Researcher: The target is a 4'-phosphopantetheinyl transferase superfamily protein from Bacillaceae.

Target sequence: MNRNIISLIDHQIFVDIKEFSIKDCNYLNEIELESWNNKKKHLRNGKDWLVGRVAAKFSIARCLNIKSEEINQIYIQNRSNGAPYYLNGRKEDLVFSISHCNSVGFACSSTSFNNIGCDIEKVRKRHPNFSNYYLGVAEEQIWIEKLENEDRDTILTIAWSCKEACFKCLTNSVEFSEAIKDIKMYPVVNHFFNFFYKNKKGLGYWNKYKGYIISIAVLF

Starting minibinder: MTEEELYRRFRRSFRARLERARREARRRRRKADEDDPADPPGVQYLVFNLSGPGDLPPGSEVNIVVPVDRSDEQITRIAFRAWKTVRREAARE

Predicted complex (target, then binder):
């Protein structure tokens, strides 16, 4: 599944996953082609950037009903902190998030939330104490019980990806390492969860894609 | 076929799914009431997945979460809108 609509309450999130293809550079505008030419000198970094950019452009195009022939006219720029934003200024209601892992790009966008965050992670073996850095004991136990059919590395990767998505969604002024244990996540039904950070409450979603975990978090 | 006719067909097929989701939500609520408050007060949700044969073409999926306090008509309209959009996108491929 590389296209999805996730309906959170009566609001839609447009989700796109992109695997690397060199032909996708045809979706880039002039500014992005300059970035691509510089980044392709570092083969892995270039592929990651391209798949993330193209996934974002497709997600935004579906969200804003932009024709496929006009995808190269979608302009995205990075803020000083590295976070992407939509340059065209067309709709201040547009929120989107980009992630990439091993040349797989993942993006989500919406016009219906105050913010959105997303993450993609490869399931891999983790140090036995890895969860100590980002999960409280009770929080970890809830996720282990919820995901009793999954091995530990998978559970830890799901929880890690979900916390990354939440952090990106919260747009904190503090570092991830400072905020991550204060972000609390609680499963609700299926692959959905609530999350809380101080006085903020949001909703999240995760799923699997070909040995990867994808996650999304929103604030209303 | 008109959009209204398409909606009525969708609503008819979706009704059983909605009824099952509401029964499950009532079971969860009864268990929560039997336990001393195990969870903080919060909105109960209904969850739907539309995928596979009979719902959408392969490679397409809709995942929906809505509060239980929405009416059946509101929930069905939300699901119909998402289903129609993804179905239309899949048909273009």
């Amino acid at each position: 599944m590389n296209r999805n609509i996730i309906s959170l309450i009566d609001h839609q999130i447009f989700v796109d996953i992109k695997e690397f293809s060199i032909k996708d550079c045809n979706y880039l505008n002039e500014i992005e082609l300059e970035s691509w030419n510089n980044k392709k000198k570092h083969l892995r970094n270039g592929k990651d950037w391209l798949v993330g950019r193209v996934a974002a452009k497709f997600s935004i195009a579906r969200c804003l009903n932009i024709k496929s022939e006009e995808i190269n006219q979608i302009y995205i720029q990075n803020r000083s902190n590295g976070a992407p934003y939509y340059l065209n200024g067309r709709k201040e209601d547009l929120v989107f998030s980009i992630s990439h892992c091993n040349s797989v790009g993942f993006a989500c966008s919406s016009t219906s939330f105050n913010n959105i965050g997303c993450d993609i992670e490869k399931v891999r073996k983790r140090h036995p104490n890895f969860s100590n850095y980002y999960l409280g004991v009770a929080e970890e136990q809830i996720w282990i019980e919820k995901l009793e059919n999954e091995d530990r590395d998978t559970i830890l990767t799901i929880a890690w990806s979900c916390k990354e998505a939440c952090f990106k969604c919260l747009t904190n002024s503090v570092e991830f390492s400072e905020a991550i244990k204060d972000i609390k996540m609680y499963p609700v039904v299926n692959h959905f969860f609530n999350f809380f950070y101080k006085n903020k409450k949001g909703l999240g979603y995760w799923n699997k894609y070909k040995g990867y975990i994808i996650s999304i978090a929103v604030l209303f | 076929m008109t959009e209204e006719e398409l909606y009525r067909r969708f609503r008819r097929s979706f009704r059983a799914r909605l009824e099952r989701a509401r029964r499950e939500a009532r079971r969860r609520r009864r268990k929560a009431d039997e336990d001393d408050p195990a969870d903080p007060p919060g909105v109960q949700y209904l969850v739907f997945n539309l995928s596979g044969p009979g719902d959408l073409p392969p490679g397409s999926e809709v995942n929906i979460v809505v509060p239980v306090d929405r009416s059946d008509e509101q929930i069905t309209r939300i699901a119909f809108r998402a289903w129609k959009t993804v179905r239309r996108e899949a048909a273009r491929e």

Modeller: Every structure here, and every gain, loss or tie, is computed rather than measured.

Researcher: I64K/V65Q puts polar side chains at two hydrophobic positions in the binder's second strand. Is it an upgrade?

Modeller: The starting design has no reliable pose, so neither old residue has a known partner. The variant is a predicted downgrade and remains unplaced, so contacts cannot explain why.

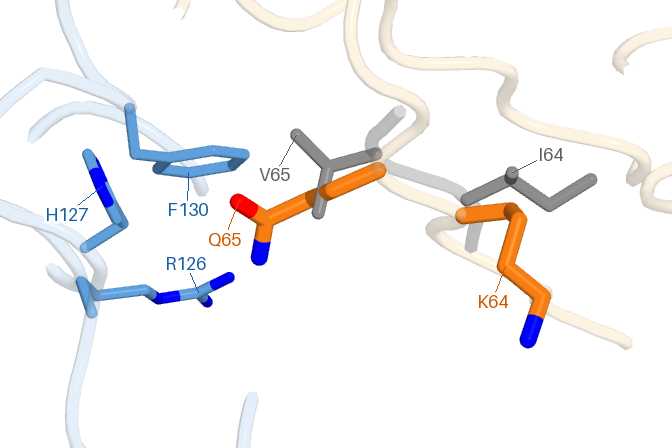
I64K/V65Q near target Arg126, His127 and Phe130, with the old binder laid onto the new pose, old side chains gray, new ones orange and target residues blue. These views use one predicted model apiece and draw its polar contacts as dashes; the text goes by what most predictions agree on, which may be fewer bonds.

Researcher: N63Y replaces an asparagine in the same strand, also without a known partner. Does it bind more tightly than the reference?

Modeller: No, predicted binding is weaker. The pose is still too uncertain to suggest a reason.

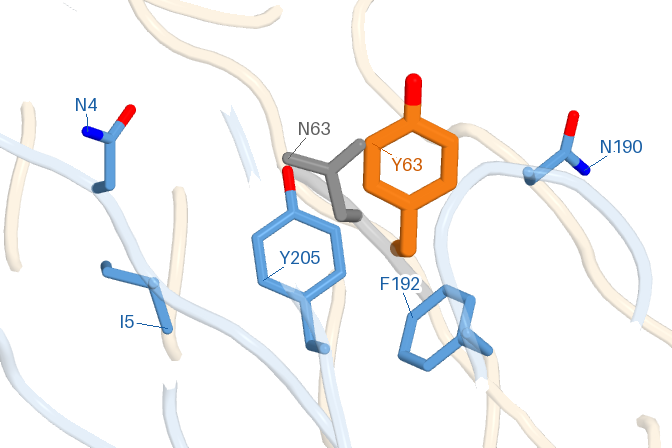
N63Y with target Asn4, Ile5, Phe192 and Tyr205.

Researcher: I only have budget for variants that improve binding. Y45T removes a first-strand aromatic ring with no established contacts. Does it qualify?

Modeller: It doesn't; computed binding goes down. Again, there is no dependable pose to interpret.

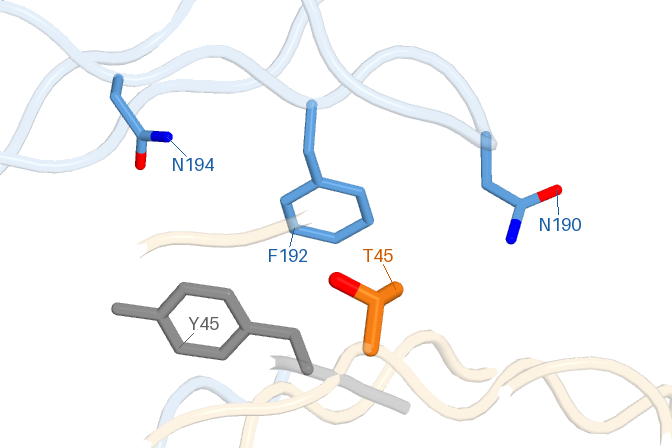
Y45T with target Asn190, Phe192 and Asn194.

Researcher: E89L swaps a second-helix glutamate, likewise without known contacts, for leucine. Is it an upgrade?

Modeller: Yes, a large predicted upgrade, and it becomes the reference. The binder now has a credible pose, with Leu89 against target Phe14 and Arg62. Leucine probably suits the aromatic ring and the arginine's hydrocarbon stretch better than a carboxylate does.

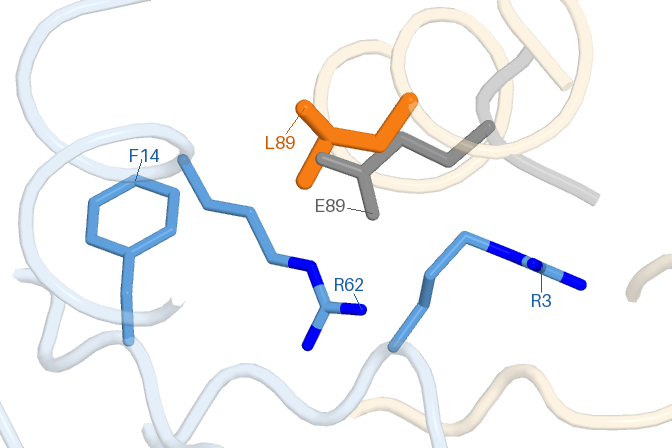
E89L with target Arg3, Phe14 and Arg62.

Researcher: P58F/E93Q changes two loop residues. Pro58's backbone hydrogen-bonds to target Arg3, while Glu93 rests against that arginine and forms a salt bridge with it. Does this variant bind more tightly?

Modeller: No, modelled binding is weaker. Phe58 only grazes Arg3, and Gln93 keeps the packing without the salt bridge. Binder Ser60 and Ala90 also lose Arg3, and Asn63 loses its hydrogen bond to target Asn4. Loosening the hold on Arg3 is the likely cost, though neither mutation can be blamed alone.

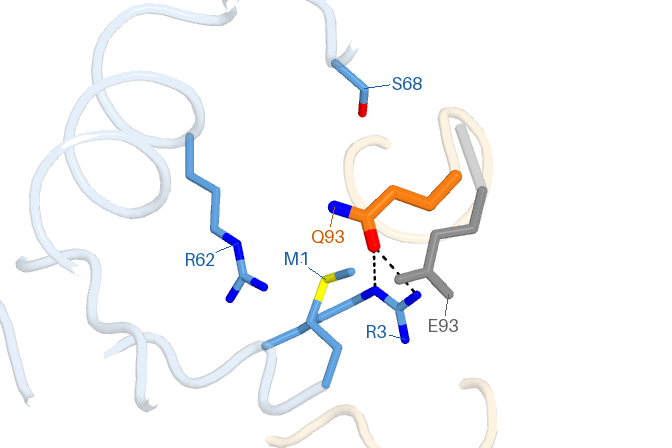
E93Q with target Met1, Arg3 and Arg62.

Researcher: L89A shortens the leucine lying against target Phe14 and Arg62. Does it earn a place in my budget?

Modeller: It doesn't; predicted binding falls sharply, and the pose becomes uncertain again. Since glutamate also gives no stable pose, this position seems to need both hydrophobicity and reach.

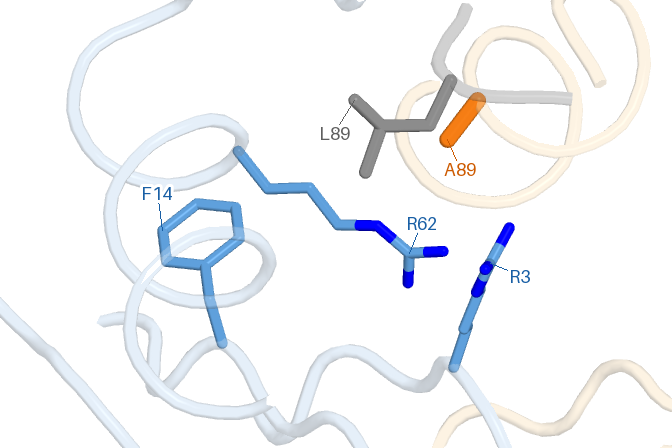
L89A with target Arg3, Phe14 and Arg62.

Researcher: S60Q lengthens a second-strand serine that hydrogen-bonds to target Arg3. Is it an upgrade?

Modeller: No, a predicted downgrade. Gln60 merely brushes target Arg3 and Arg62. Binder Gly59 and Glu61 lose their backbone hydrogen bonds to Arg3, and Ala90 loses contact with it. A short side chain probably lets the two backbones lie close.

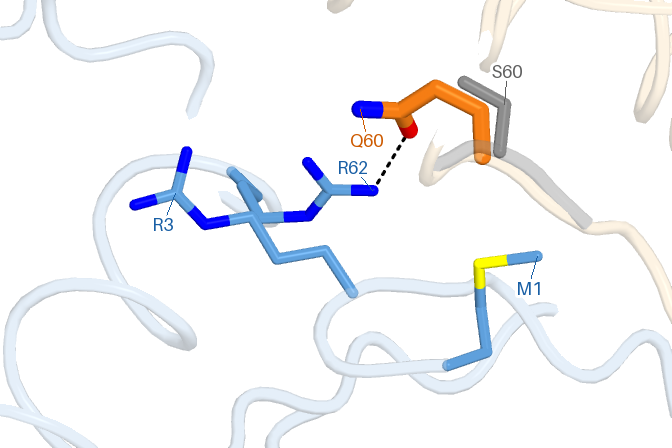
S60Q with target Met1, Arg3 and Arg62.

Researcher: R28A trims a first-helix arginine that leans on target Val189. Is binding tighter?

Modeller: No, it is predicted to be much weaker. Ala28 makes no lasting target contact, and binder Asn63 loses its hydrogen bond to target Asn4. Those modest changes don't readily explain so large a drop.

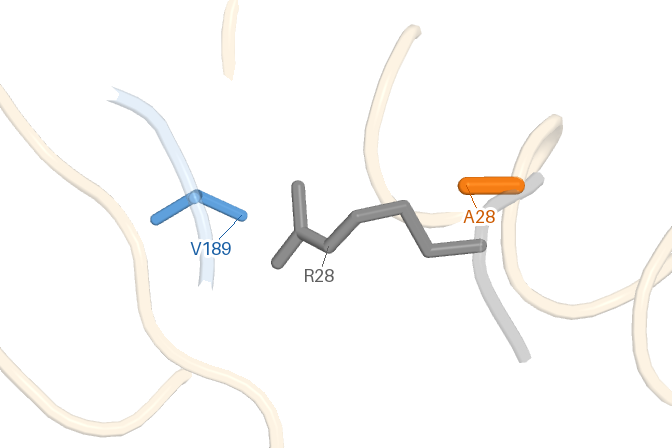
R28A with target Val189.

Researcher: V65L enlarges a second-strand valine that touches target Leu8 and Phe192 and pairs its backbone with Ser7 and Ile9. Does it qualify for my budget?

Modeller: It qualifies; computed binding rises greatly, making this the reference. Leu65 keeps the same partners, and its extra carbon may fill the hydrophobic patch better.

The surroundings shift too. Binder Val62 now meets target Ile5, Thr85 meets target Gln12, and Glu61 moves a backbone hydrogen bond from target Arg3 to Asn4. Binder Tyr45 leaves target Leu203, and Asn63 loses its bond to Asn4.

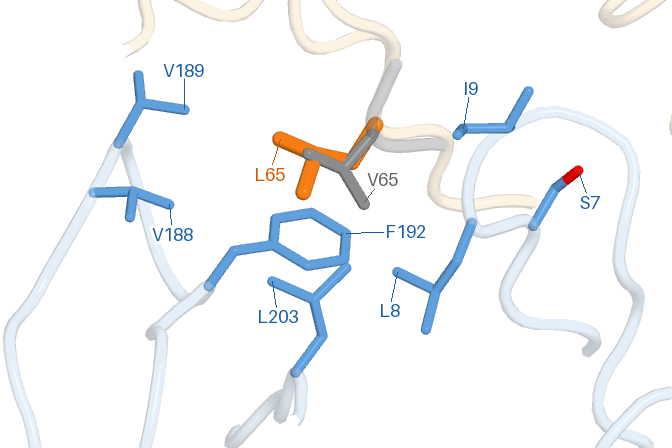
V65L with target Ser7, Leu8, Ile9 and Phe192.

Researcher: In V47S/R88E, the old first-strand valine touches target Val189, Asn190 and Phe192, and the second-helix arginine hydrogen-bonds to target Asn65. Is the pair an upgrade?

Modeller: Yes, a predicted upgrade, and both mutations carry forward. Ser47 hydrogen-bonds to Asn190 while staying against Phe192, and Glu88 has no persistent target partner. Binder Glu61 moves its backbone bond back to target Arg3, and Asn63 regains Asn4. Binder Val62 loses target Ile5, and Arg81 loses a salt bridge to target Asp10. A hydroxyl beside Asn190 plausibly helps, but the two mutations' effects cannot be separated.

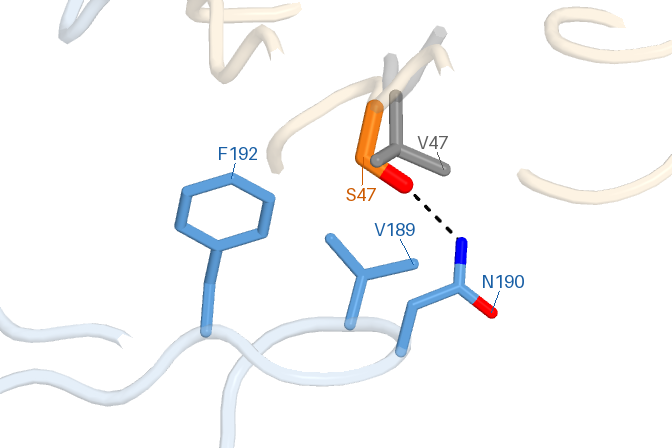
V47S with target Val189, Asn190 and Phe192.

Researcher: E93L replaces the binder's terminal glutamate, which now lies against target Arg3 and forms salt bridges with both Arg3 and Arg62. Does it bind more tightly?

Modeller: No, predicted binding is weaker. Leu93 touches target Arg62 and Ser68, but both salt bridges are gone. Binder Glu61 and Asn63 lose contacts with target Asn4, and Ala90 with Arg3. A negative charge seems to suit these arginines, consistent with the variant containing E93Q.

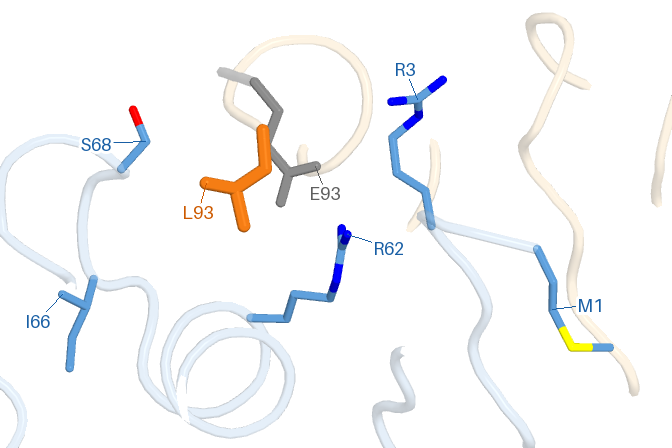
E93L with target Arg3, Arg62 and Ser68.

Researcher: S47T adds a methyl to the serine that bonds to target Asn190 and touches Phe192. Does it make my budget?

Modeller: It doesn't; modelled binding is flat, so serine stays. Thr47 keeps both contacts and adds target Val189, while binder Leu65 loses target Val188. Either small hydroxyl-bearing residue appears to serve.

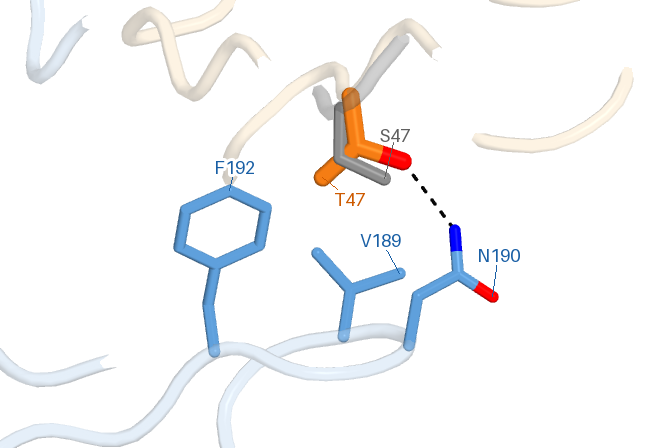
S47T with target Val189, Asn190 and Phe192.

Researcher: R28Q puts glutamine in place of the arginine resting on target Val189. Is it an upgrade?

Modeller: No, more of a sidegrade in the predictions, so arginine stays. Gln28 loses Val189 just as alanine does, so that contact alone cannot account for alanine's large penalty. A longer polar side chain may help in another way, or the newer reference may be more tolerant.

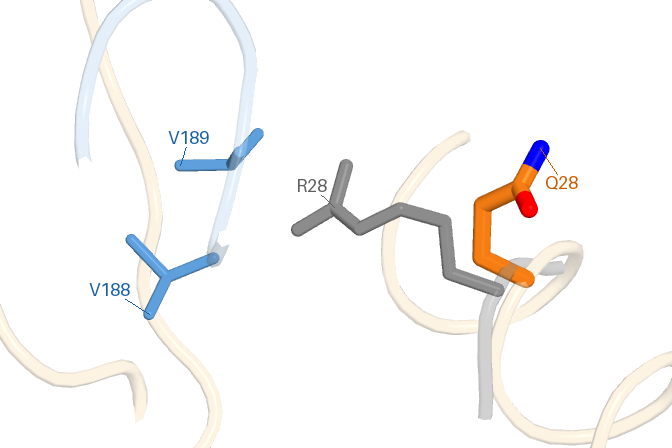
R28Q with target Val188 and Val189.

Researcher: V86Y enlarges a second-helix valine nestled against target Arg3 and Ile5. Does it bind more tightly?

Modeller: No, computed binding is weaker. Tyr86 keeps both contacts and adds a hydrogen bond to Arg3, but binder Pro58, Gly59 and Ser60 all lose theirs to that residue. The bulky ring probably disturbs a network worth more than the new bond.

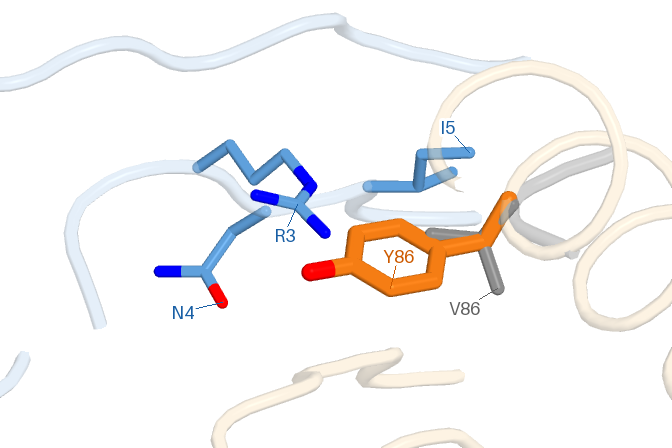
V86Y with target Arg3, Asn4 and Ile5.

Researcher: L65N changes the leucine that now packs against target Leu8, Val188, Phe192 and Leu203, with backbone bonds to Ser7 and Ile9. Does it qualify for my budget?

Modeller: It doesn't; predicted binding drops steeply. The binder's Asn65 keeps the backbone bonds, but of the four packing partners only Phe192 remains. Binder Tyr45 shifts from target Val188 to Leu203, and Ser47 now bonds to target Asn190 through backbone. Asparagine is close to leucine in size, so the likely problem is a polar amide on a hydrophobic patch.

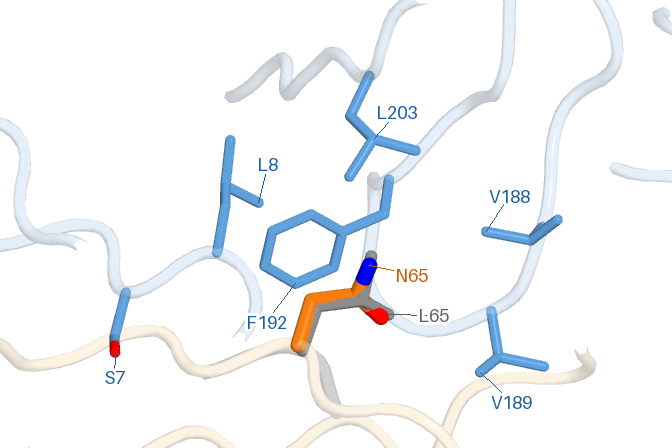
L65N with target Leu8, Val188, Phe192 and Leu203.

Researcher: Which design is best overall?

Modeller: The one carrying V47S/V65L/R88E/E89L. It has a well-defined modelled interface and is predicted to bind far better than the start.

Its sequence: MTEEELYRRFRRSFRARLERARREARRRRRKADEDDPADPPGVQYLSFNLSGPGDLPPGSEVNILVPVDRSDEQITRIAFRAWKTVRELAARE

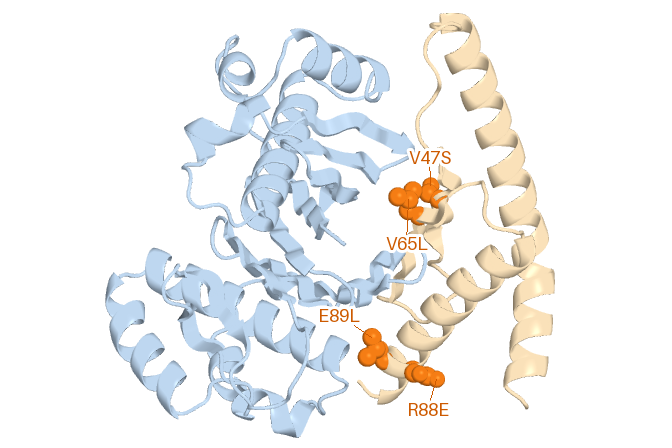
The whole final complex, with the target pale blue, the binder pale orange and side chains that differ from the start as orange spheres.

Researcher: What does this target want from a binder?

Modeller: The predictions favor a strand that pairs with the target's backbone from Arg3 to Ile9, through binder Gly59, Glu61, Asn63 and Leu65, with a helix packed alongside. Two binder leucines stand out: Leu65 on target Leu8, Val188, Phe192 and Leu203, and Leu89 on target Phe14 and Arg62. Smaller or polar residues fare much worse at both.

Around target Arg3, they favor a small serine at binder position 60, a compact valine at 86 and a negative charge at 93, which also reaches target Arg62. Binder position 47 takes serine or threonine beside target Asn190, and position 28 takes arginine or glutamine, with alanine a risk. Avoid bulk that disturbs the Arg3 network, even when it brings a hydrogen bond of its own.